# Mutating a nanobody against a DUF2218 domain-containing protein

The target, a DUF2218 domain-containing protein from Actinomycetes: MTNTATATVATTAAPRYAKQLASHLGRRSEIKEIGEDIAIVLTVGECRLHSTPEALELTATADTEEDLKTVTRVVGSHLERFGQRNELAVDWNY

The starting nanobody, numbered sequentially along its chain: EVQLVESGGGLVQPGGSLRLSCTASGMTLRDKLVGWYRQAPGNQRELAATIDSIGFTDYADSVKGRFTISRDKNTVYLQMNSLKPEDTAVYYCHLIDTGPDGELYDYWGQGTQVTVSS

Computed backbone of the complex, before any changes:
Amino acid sequence: MTNTATATVATTAAPRYAKQLASHLGRRSEIKEIGEDIAIVLTVGECRLHSTPEALELTATADTEEDLKTVTRVVGSHLERFGQRNELAVDWNY
Amino acid sequence: EVQLVESGGGLVQPGGSLRLSCTASGMTLRDKLVGWYRQAPGNQRELAATIDSIGFTDYADSVKGRFTISRDKNTVYLQMNSLKPEDTAVYYCHLIDTGPDGELYDYWGQGTQVTVSS
Repeated sequence: MTNTATATVATTAAPRYAKQLASHLGRRSEIKEIGEDIAIVLTVGECRLHSTPEALELTATADTEEDLKTVTRVVGSHLERFGQRNELAVDWNY
Repeated sequence: EVQLVESGGGLVQPGGSLRLSCTASGMTLRDKLVGWYRQAPGNQRELAATIDSIGFTDYADSVKGRFTISRDKNTVYLQMNSLKPEDTAVYYCHLIDTGPDGELYDYWGQGTQVTVSS
């Protein structure tokens, strides 16, 4: 069973944040480029990043709810830290 | 083991310049989020400048146009021009990196004093 969570993060700098996530997480995780999207493949799940001019759209998936919580926590905490000065918040819809 | 060592602080007159350096041992700085925070007496530590893992910079409004952050492989710099008394603070080198467990870890230097006074 695939568990999914989504978040939409309002920003005009979505490509910058997506690349920053990939740079940090890609040292220990696989990064796939899928068209203009980036997928971060963690040990316990995956997060797909889609950039628009107004938002960074996140789709996290995992095989269990526990693993999904790990994926969302890891990706969310990195992004909120990178965007702290701009008050970025990542609110996941499970 | 990661160590961050700051240098370049000191006493300077208003309008003067200083260049701070922070040297990292045990890791490269070019693929990290690195920056300078400062703390004046009686205040909370605040961000002055950062440079992210892909080269974008960010500055506190109070220092824009006067401070410039840059880095090389294992050193980050803060060029501080047109210094004002309100820039007086301890300046801390700061680094965040993703550990093997996927979590963020903060690393801080011990700080270097900058004093701007007549």

The site was largely helical and rich in arginine. The binder's CDR2 lay against target R16 to S23, while CDR1 and CDR3 met R27, R28 and the helix running from R73 to F82. All structures and binding outcomes were computed, not measured. Each design was built from and compared with the best so far, the incumbent.

## I54L

I54L, in CDR2, was predicted to be neutral. Isoleucine had rested against target R16 and K19, and leucine lay against K19 and Q20, apparently an even trade. The starting design remained the incumbent.

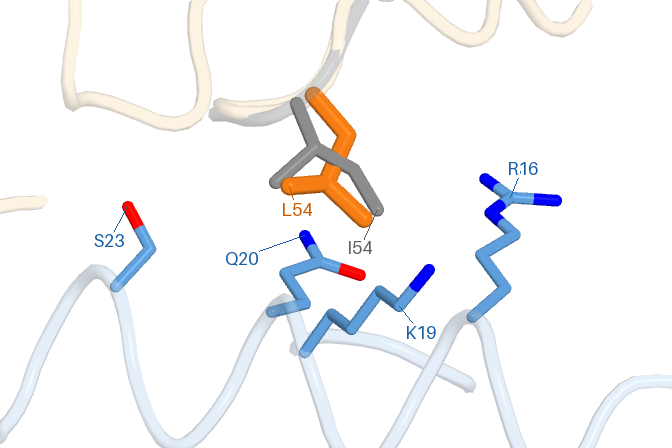
I54L near target R16, K19 and Q20, with the old side chain gray, the new one orange and target residues blue. Each close-up shows one of several predicted models, with close polar atoms joined by dashes; the text counts only contacts that most of the models share.

## I54K, D97Y and L104Y

Together, I54K, D97Y and L104Y were predicted to impair binding severely, and the complex could not be modelled reliably. In CDR3, D97 had paired with target R27, and L104 had leaned on H78 and R81. Lost charge pairing, added bulk or a lysine beside target R16 and K19 could each have contributed.

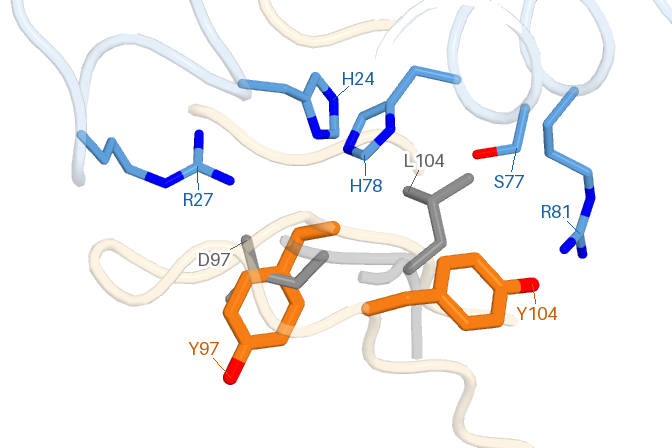
L104Y and D97Y laid onto the incumbent's pose, near target R27, H78 and R81.

## F56E, Y59E and T98I

The design with F56E, Y59E and T98I was expected to be a much weaker binder and had no dependable pose. F56 had covered target R16, Y59 had grazed R85, and T98 had hydrogen-bonded to R28 and H78. Extra negative charge apparently did not make up for losing aromatic rings and a hydroxyl.

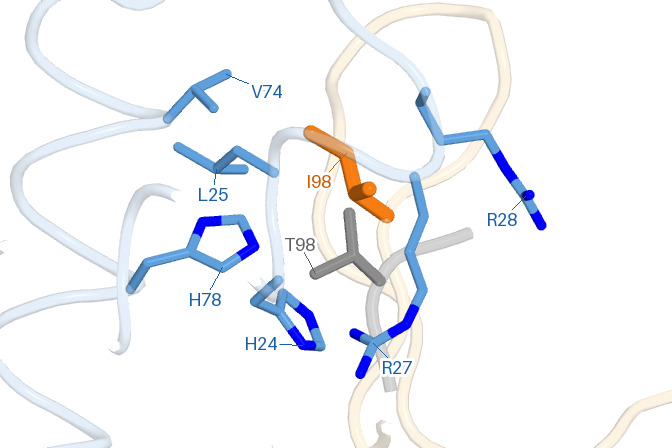
T98I near target R28 and H78.

## I54T

I54T was predicted to improve binding greatly and became the incumbent. Threonine kept isoleucine's contacts with target R16 and K19, while binder D58 gained a salt bridge to R85. A smaller, more polar residue may have let CDR2 settle better against these charged neighbors.

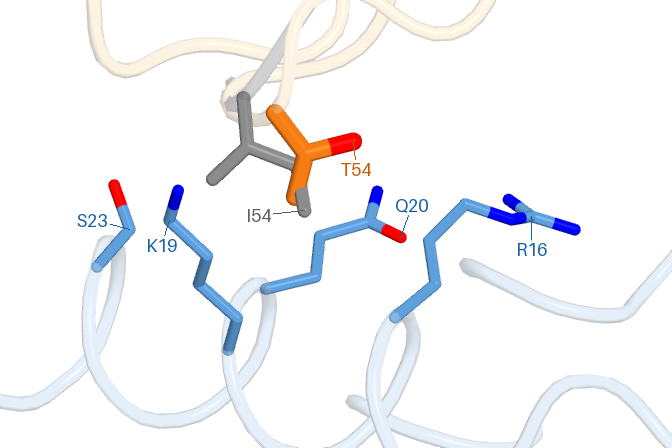
I54T beside target R16 and K19.

## L104Y

Alone, L104Y was computed to be highly unfavorable, leaving the binder's placement uncertain. Leucine had nestled against target H78 and R81, where a longer, rigid ring probably did not fit. This mutation might have sufficed to spoil the earlier combination containing it.

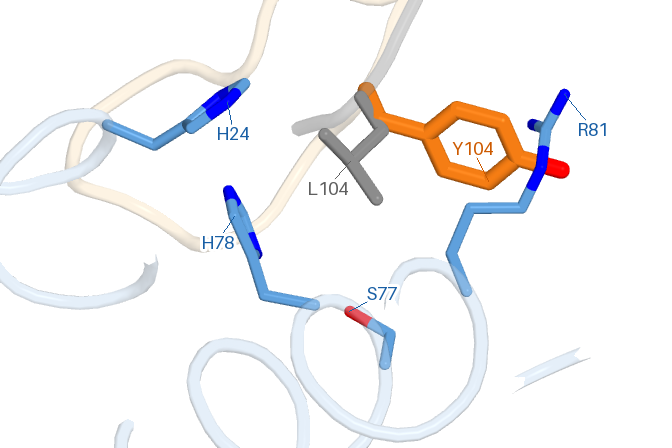
L104Y laid onto the incumbent's pose, near target H78 and R81.

## S53R

S53R, in CDR2, was predicted to be strongly beneficial and joined T54 in the incumbent. Serine had only brushed the target, whereas arginine lay along S23, H24 and R27 and hydrogen-bonded to the side chain and backbone of S23. Its own backbone bonded to H24.

Binder D52 exchanged its salt bridge with target R16 for a hydrogen bond to H24, and framework Y37 bonded to Q84. These gains seemingly outweighed the arginine's closeness to the positive charge of target R27.

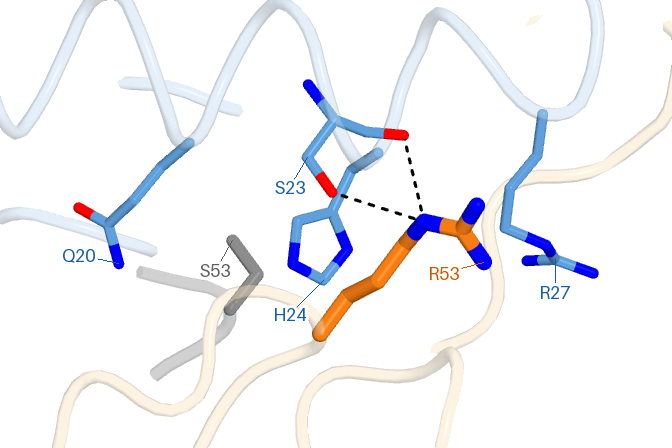
S53R with target S23, H24 and R27.

## D52T, H94Y and L104Y

Combining D52T, H94Y and L104Y was predicted to be very harmful, and no trustworthy complex emerged. D52 had hydrogen-bonded to target Q20 and H24, H94 had skimmed R81, and L104 had contacted S77, H78 and R81. Because L104Y had already fared badly alone, little could be concluded about the other two.

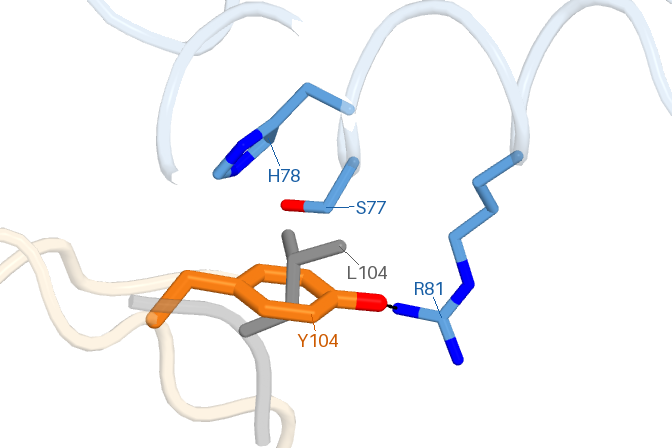
L104Y beside target S77, H78 and R81.

## Y59N, D97N and T98P

Y59N, D97N and T98P were jointly predicted to be highly deleterious, with the pose unresolved. Y59's backbone had bonded to target R85. Asparagine removed the charge that paired D97 with R27 and R28, and proline lacked both T98's hydroxyl and its backbone NH. The CDR3 losses seemed the likelier cause, though none was isolated.

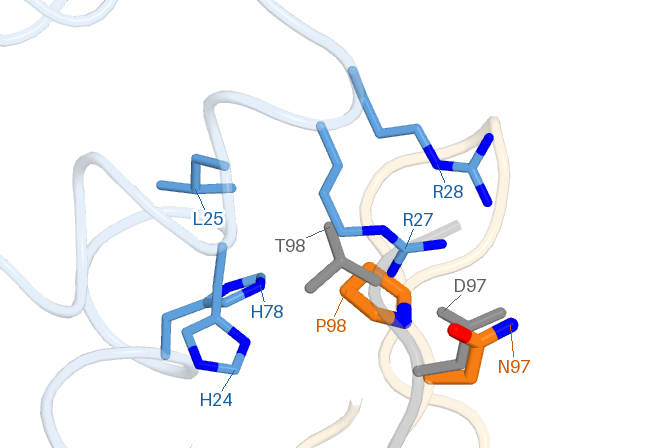
T98P and D97N laid onto the incumbent's pose, near target R27, R28 and H78.

## D58Y

D58Y was predicted to impair binding sharply, and the model could not place the binder with confidence. Tyrosine could not reproduce this CDR2 aspartate's salt bridge to target R85, suggesting that the ion pair was an anchor.

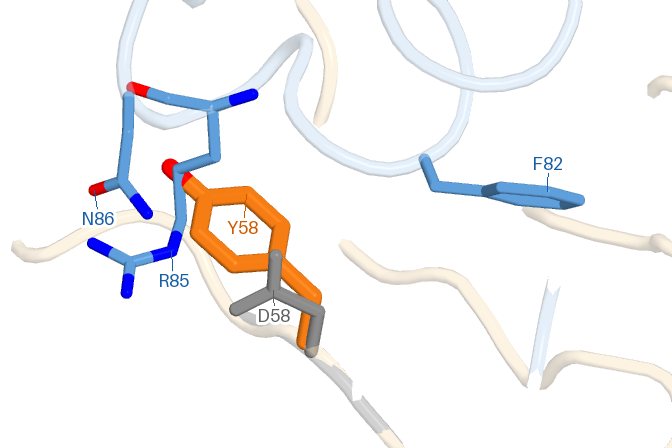
D58Y laid onto the incumbent's pose, near target F82, R85 and N86.

## G99S

G99S was computed to be very unfavorable and yielded no reliable pose. Glycine had hardly met target R28, so contacts did not explain the result. CDR3 may have needed a backbone conformation that glycine adopts most easily.

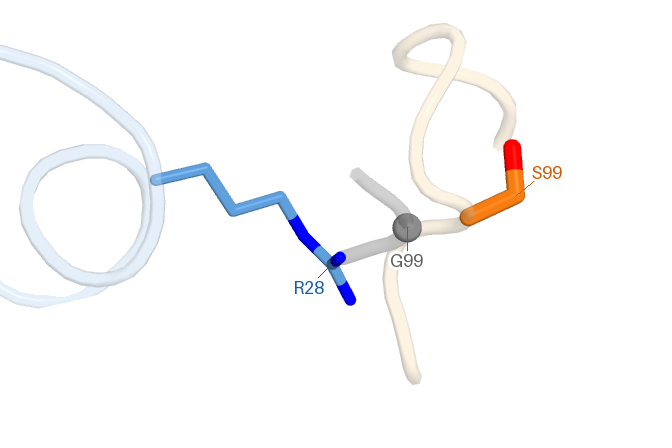
G99S next to target R28.

## D52W

With D52W, the design was expected to be a far weaker binder, its orientation undetermined. Aspartate had fitted against target Q20 and H24, hydrogen-bonding to both. A bulky indole probably crowded this polar spot while giving up those bonds.

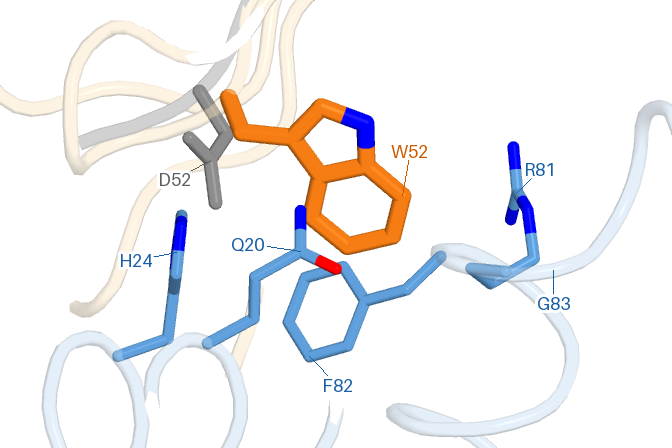
D52W laid onto the incumbent's pose, near target Q20, H24 and F82.

## I96S, T98F and P100I

The CDR3 mutations I96S, T98F and P100I were together predicted to be harmful. Serine hydrogen-bonded to target R81, where isoleucine had only packed. Phenylalanine contacted target L25, R28 and H78 and kept the backbone bond to R28, but lost threonine's bond to H78. I100 largely lost proline's contact with R28. The losses apparently exceeded the gains.

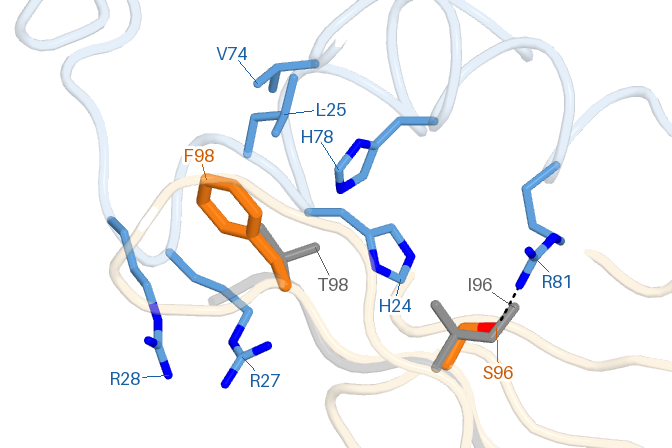
T98F and I96S near target L25, R28, H78 and R81.

## K32D, L33Q and R53T

K32D, L33Q and R53T were predicted to impair binding markedly. In CDR1, D32 turned a like-charge encounter with target R27 into a salt bridge, and Q33 traded packing on F82 for a hydrogen bond to Q20. However, T53 scarcely reached target S23, and binder D52 and Y37 lost their bonds to H24 and Q84. Dismantling the network around R53 plausibly cost more than the new bonds supplied.

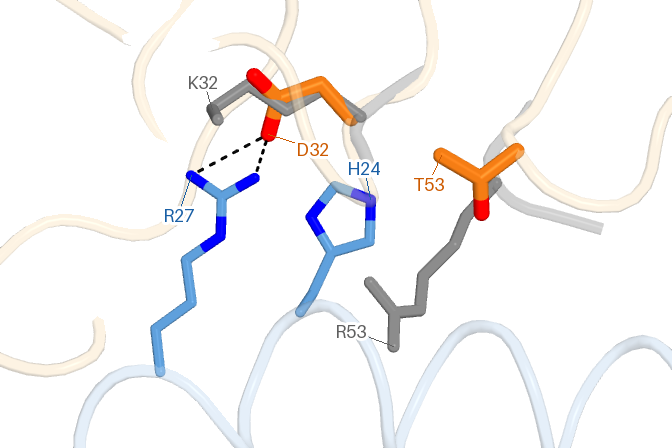
R53T and K32D near target H24 and R27, with the old binder laid onto the new pose.

## L33R, T54I and G99M

The combination of L33R, T54I and G99M was predicted to be severely deleterious and gave no credible arrangement. It put a charge where leucine had met target F82, undid the threonine beside K19 and Q20, and replaced the glycine near R28. Any of these could have been responsible.

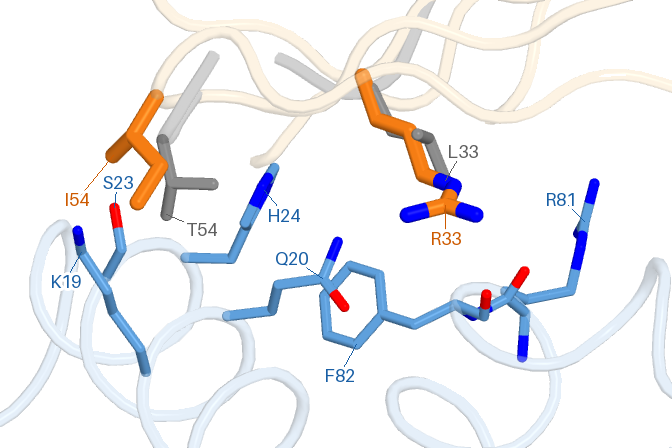
L33R and T54I laid onto the incumbent's pose, near target K19, Q20 and F82.

## L33A

L33A was computed to be strongly unfavorable, with the binding geometry left in doubt. Alanine was presumably too short to replace leucine against target F82, and may also have given less support to the binder's neighboring loops.

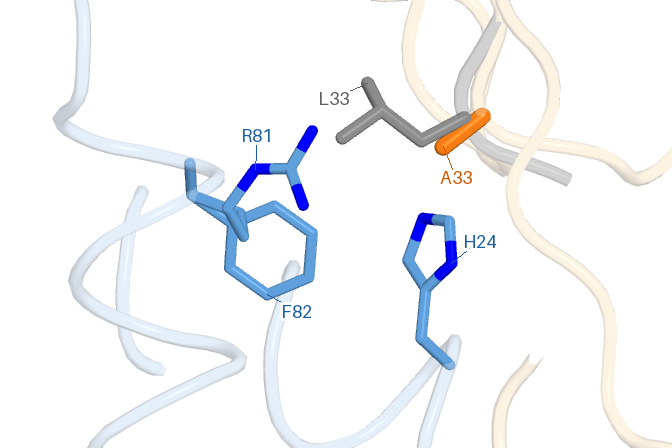
L33A laid onto the incumbent's pose, near target H24, R81 and F82.

## T28D, I96T and G102W

T28D, I96T and G102W were together predicted to be helpful, and all entered the incumbent. In CDR3, G102 had merely skirted the target, whereas tryptophan packed against L25, R28, L42, T43 and V74 and hydrogen-bonded to the R28 backbone. T96 replaced packing on target R81 with a hydrogen bond. Binder position 28, in CDR1, made no lasting contact before or after.

Binder D31 lost its salt bridge to target R27, L33 left F82, and T98 no longer packed against H78. Filling a largely hydrophobic patch with tryptophan was a plausible source of the net gain, but no mutation was tested separately.

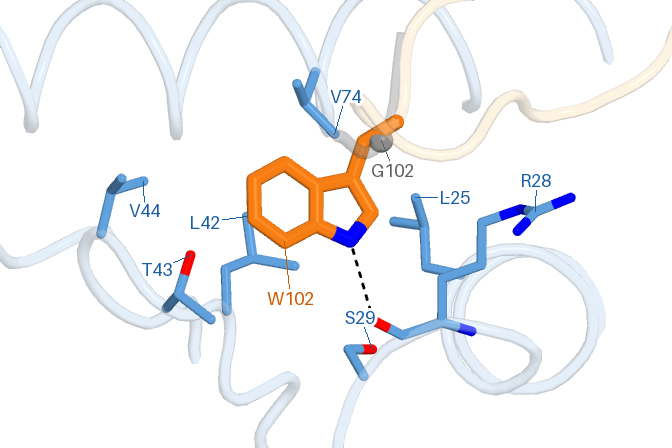
G102W among target L25, R28, L42, T43 and V74.

## R53S

Reverting with R53S was predicted to be very harmful, so arginine stayed. Serine hydrogen-bonded to target S23 and H24 but lost the packing along H24 and R27 and the bond to the S23 backbone. Binder D31 regained its salt bridge to R27, while D58 lost one to R16. As before, arginine's reach appeared to matter more than relief from like charge.

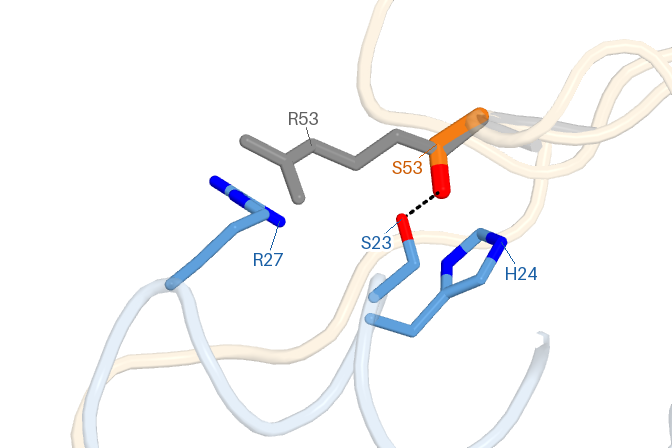
R53S with target S23, H24 and R27.

## What the target wanted

The best design carried T28D, S53R, I54T, I96T and G102W. It had a confidently modelled interface and was expected to be a much stronger binder than the start.

Its sequence: EVQLVESGGGLVQPGGSLRLSCTASGMDLRDKLVGWYRQAPGNQRELAATIDRTGFTDYADSVKGRFTISRDKNTVYLQMNSLKPEDTAVYYCHLTDTGPDWELYDYWGQGTQVTVSS

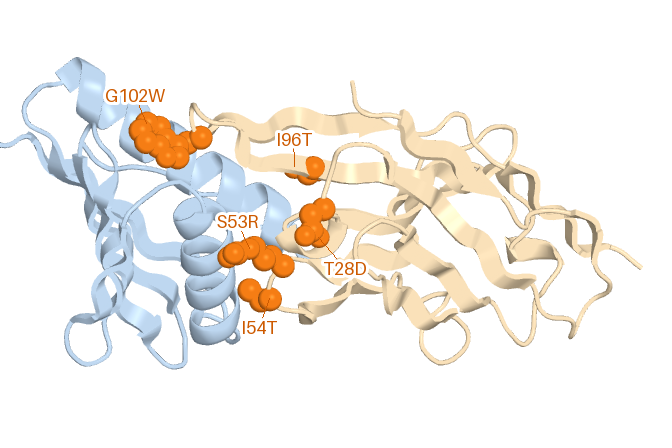
The final complex, with the target pale blue, the binder pale orange and side chains differing from the start as orange spheres.

In CDR2, the predictions favored a compact hydrogen-bond acceptor at 52 for target Q20 and H24, a long arginine at 53 along S23 to R27, a small polar residue at 54, and aspartate at 58 for R16 and R85. In CDR1, they favored keeping leucine at 33.

In CDR3, they favored glycine at 99 and leucine at 104, against target H78 and R81. Tryptophan at 102, in the patch around target L25, L42 and V74, and threonines at 96 and 98, bonding to R81 and H78, were supported only by combined mutations. Binder D97, E103 and D106 paired with target R27, R73 and R81, although none was probed alone.

The predictions argued against bulky aromatics at 52, 58 and 104, shortening 33 or 53, and replacing G99. They also cautioned against designing by charge alone: on this arginine-rich surface, a well-placed binder arginine was among the most favorable changes computed.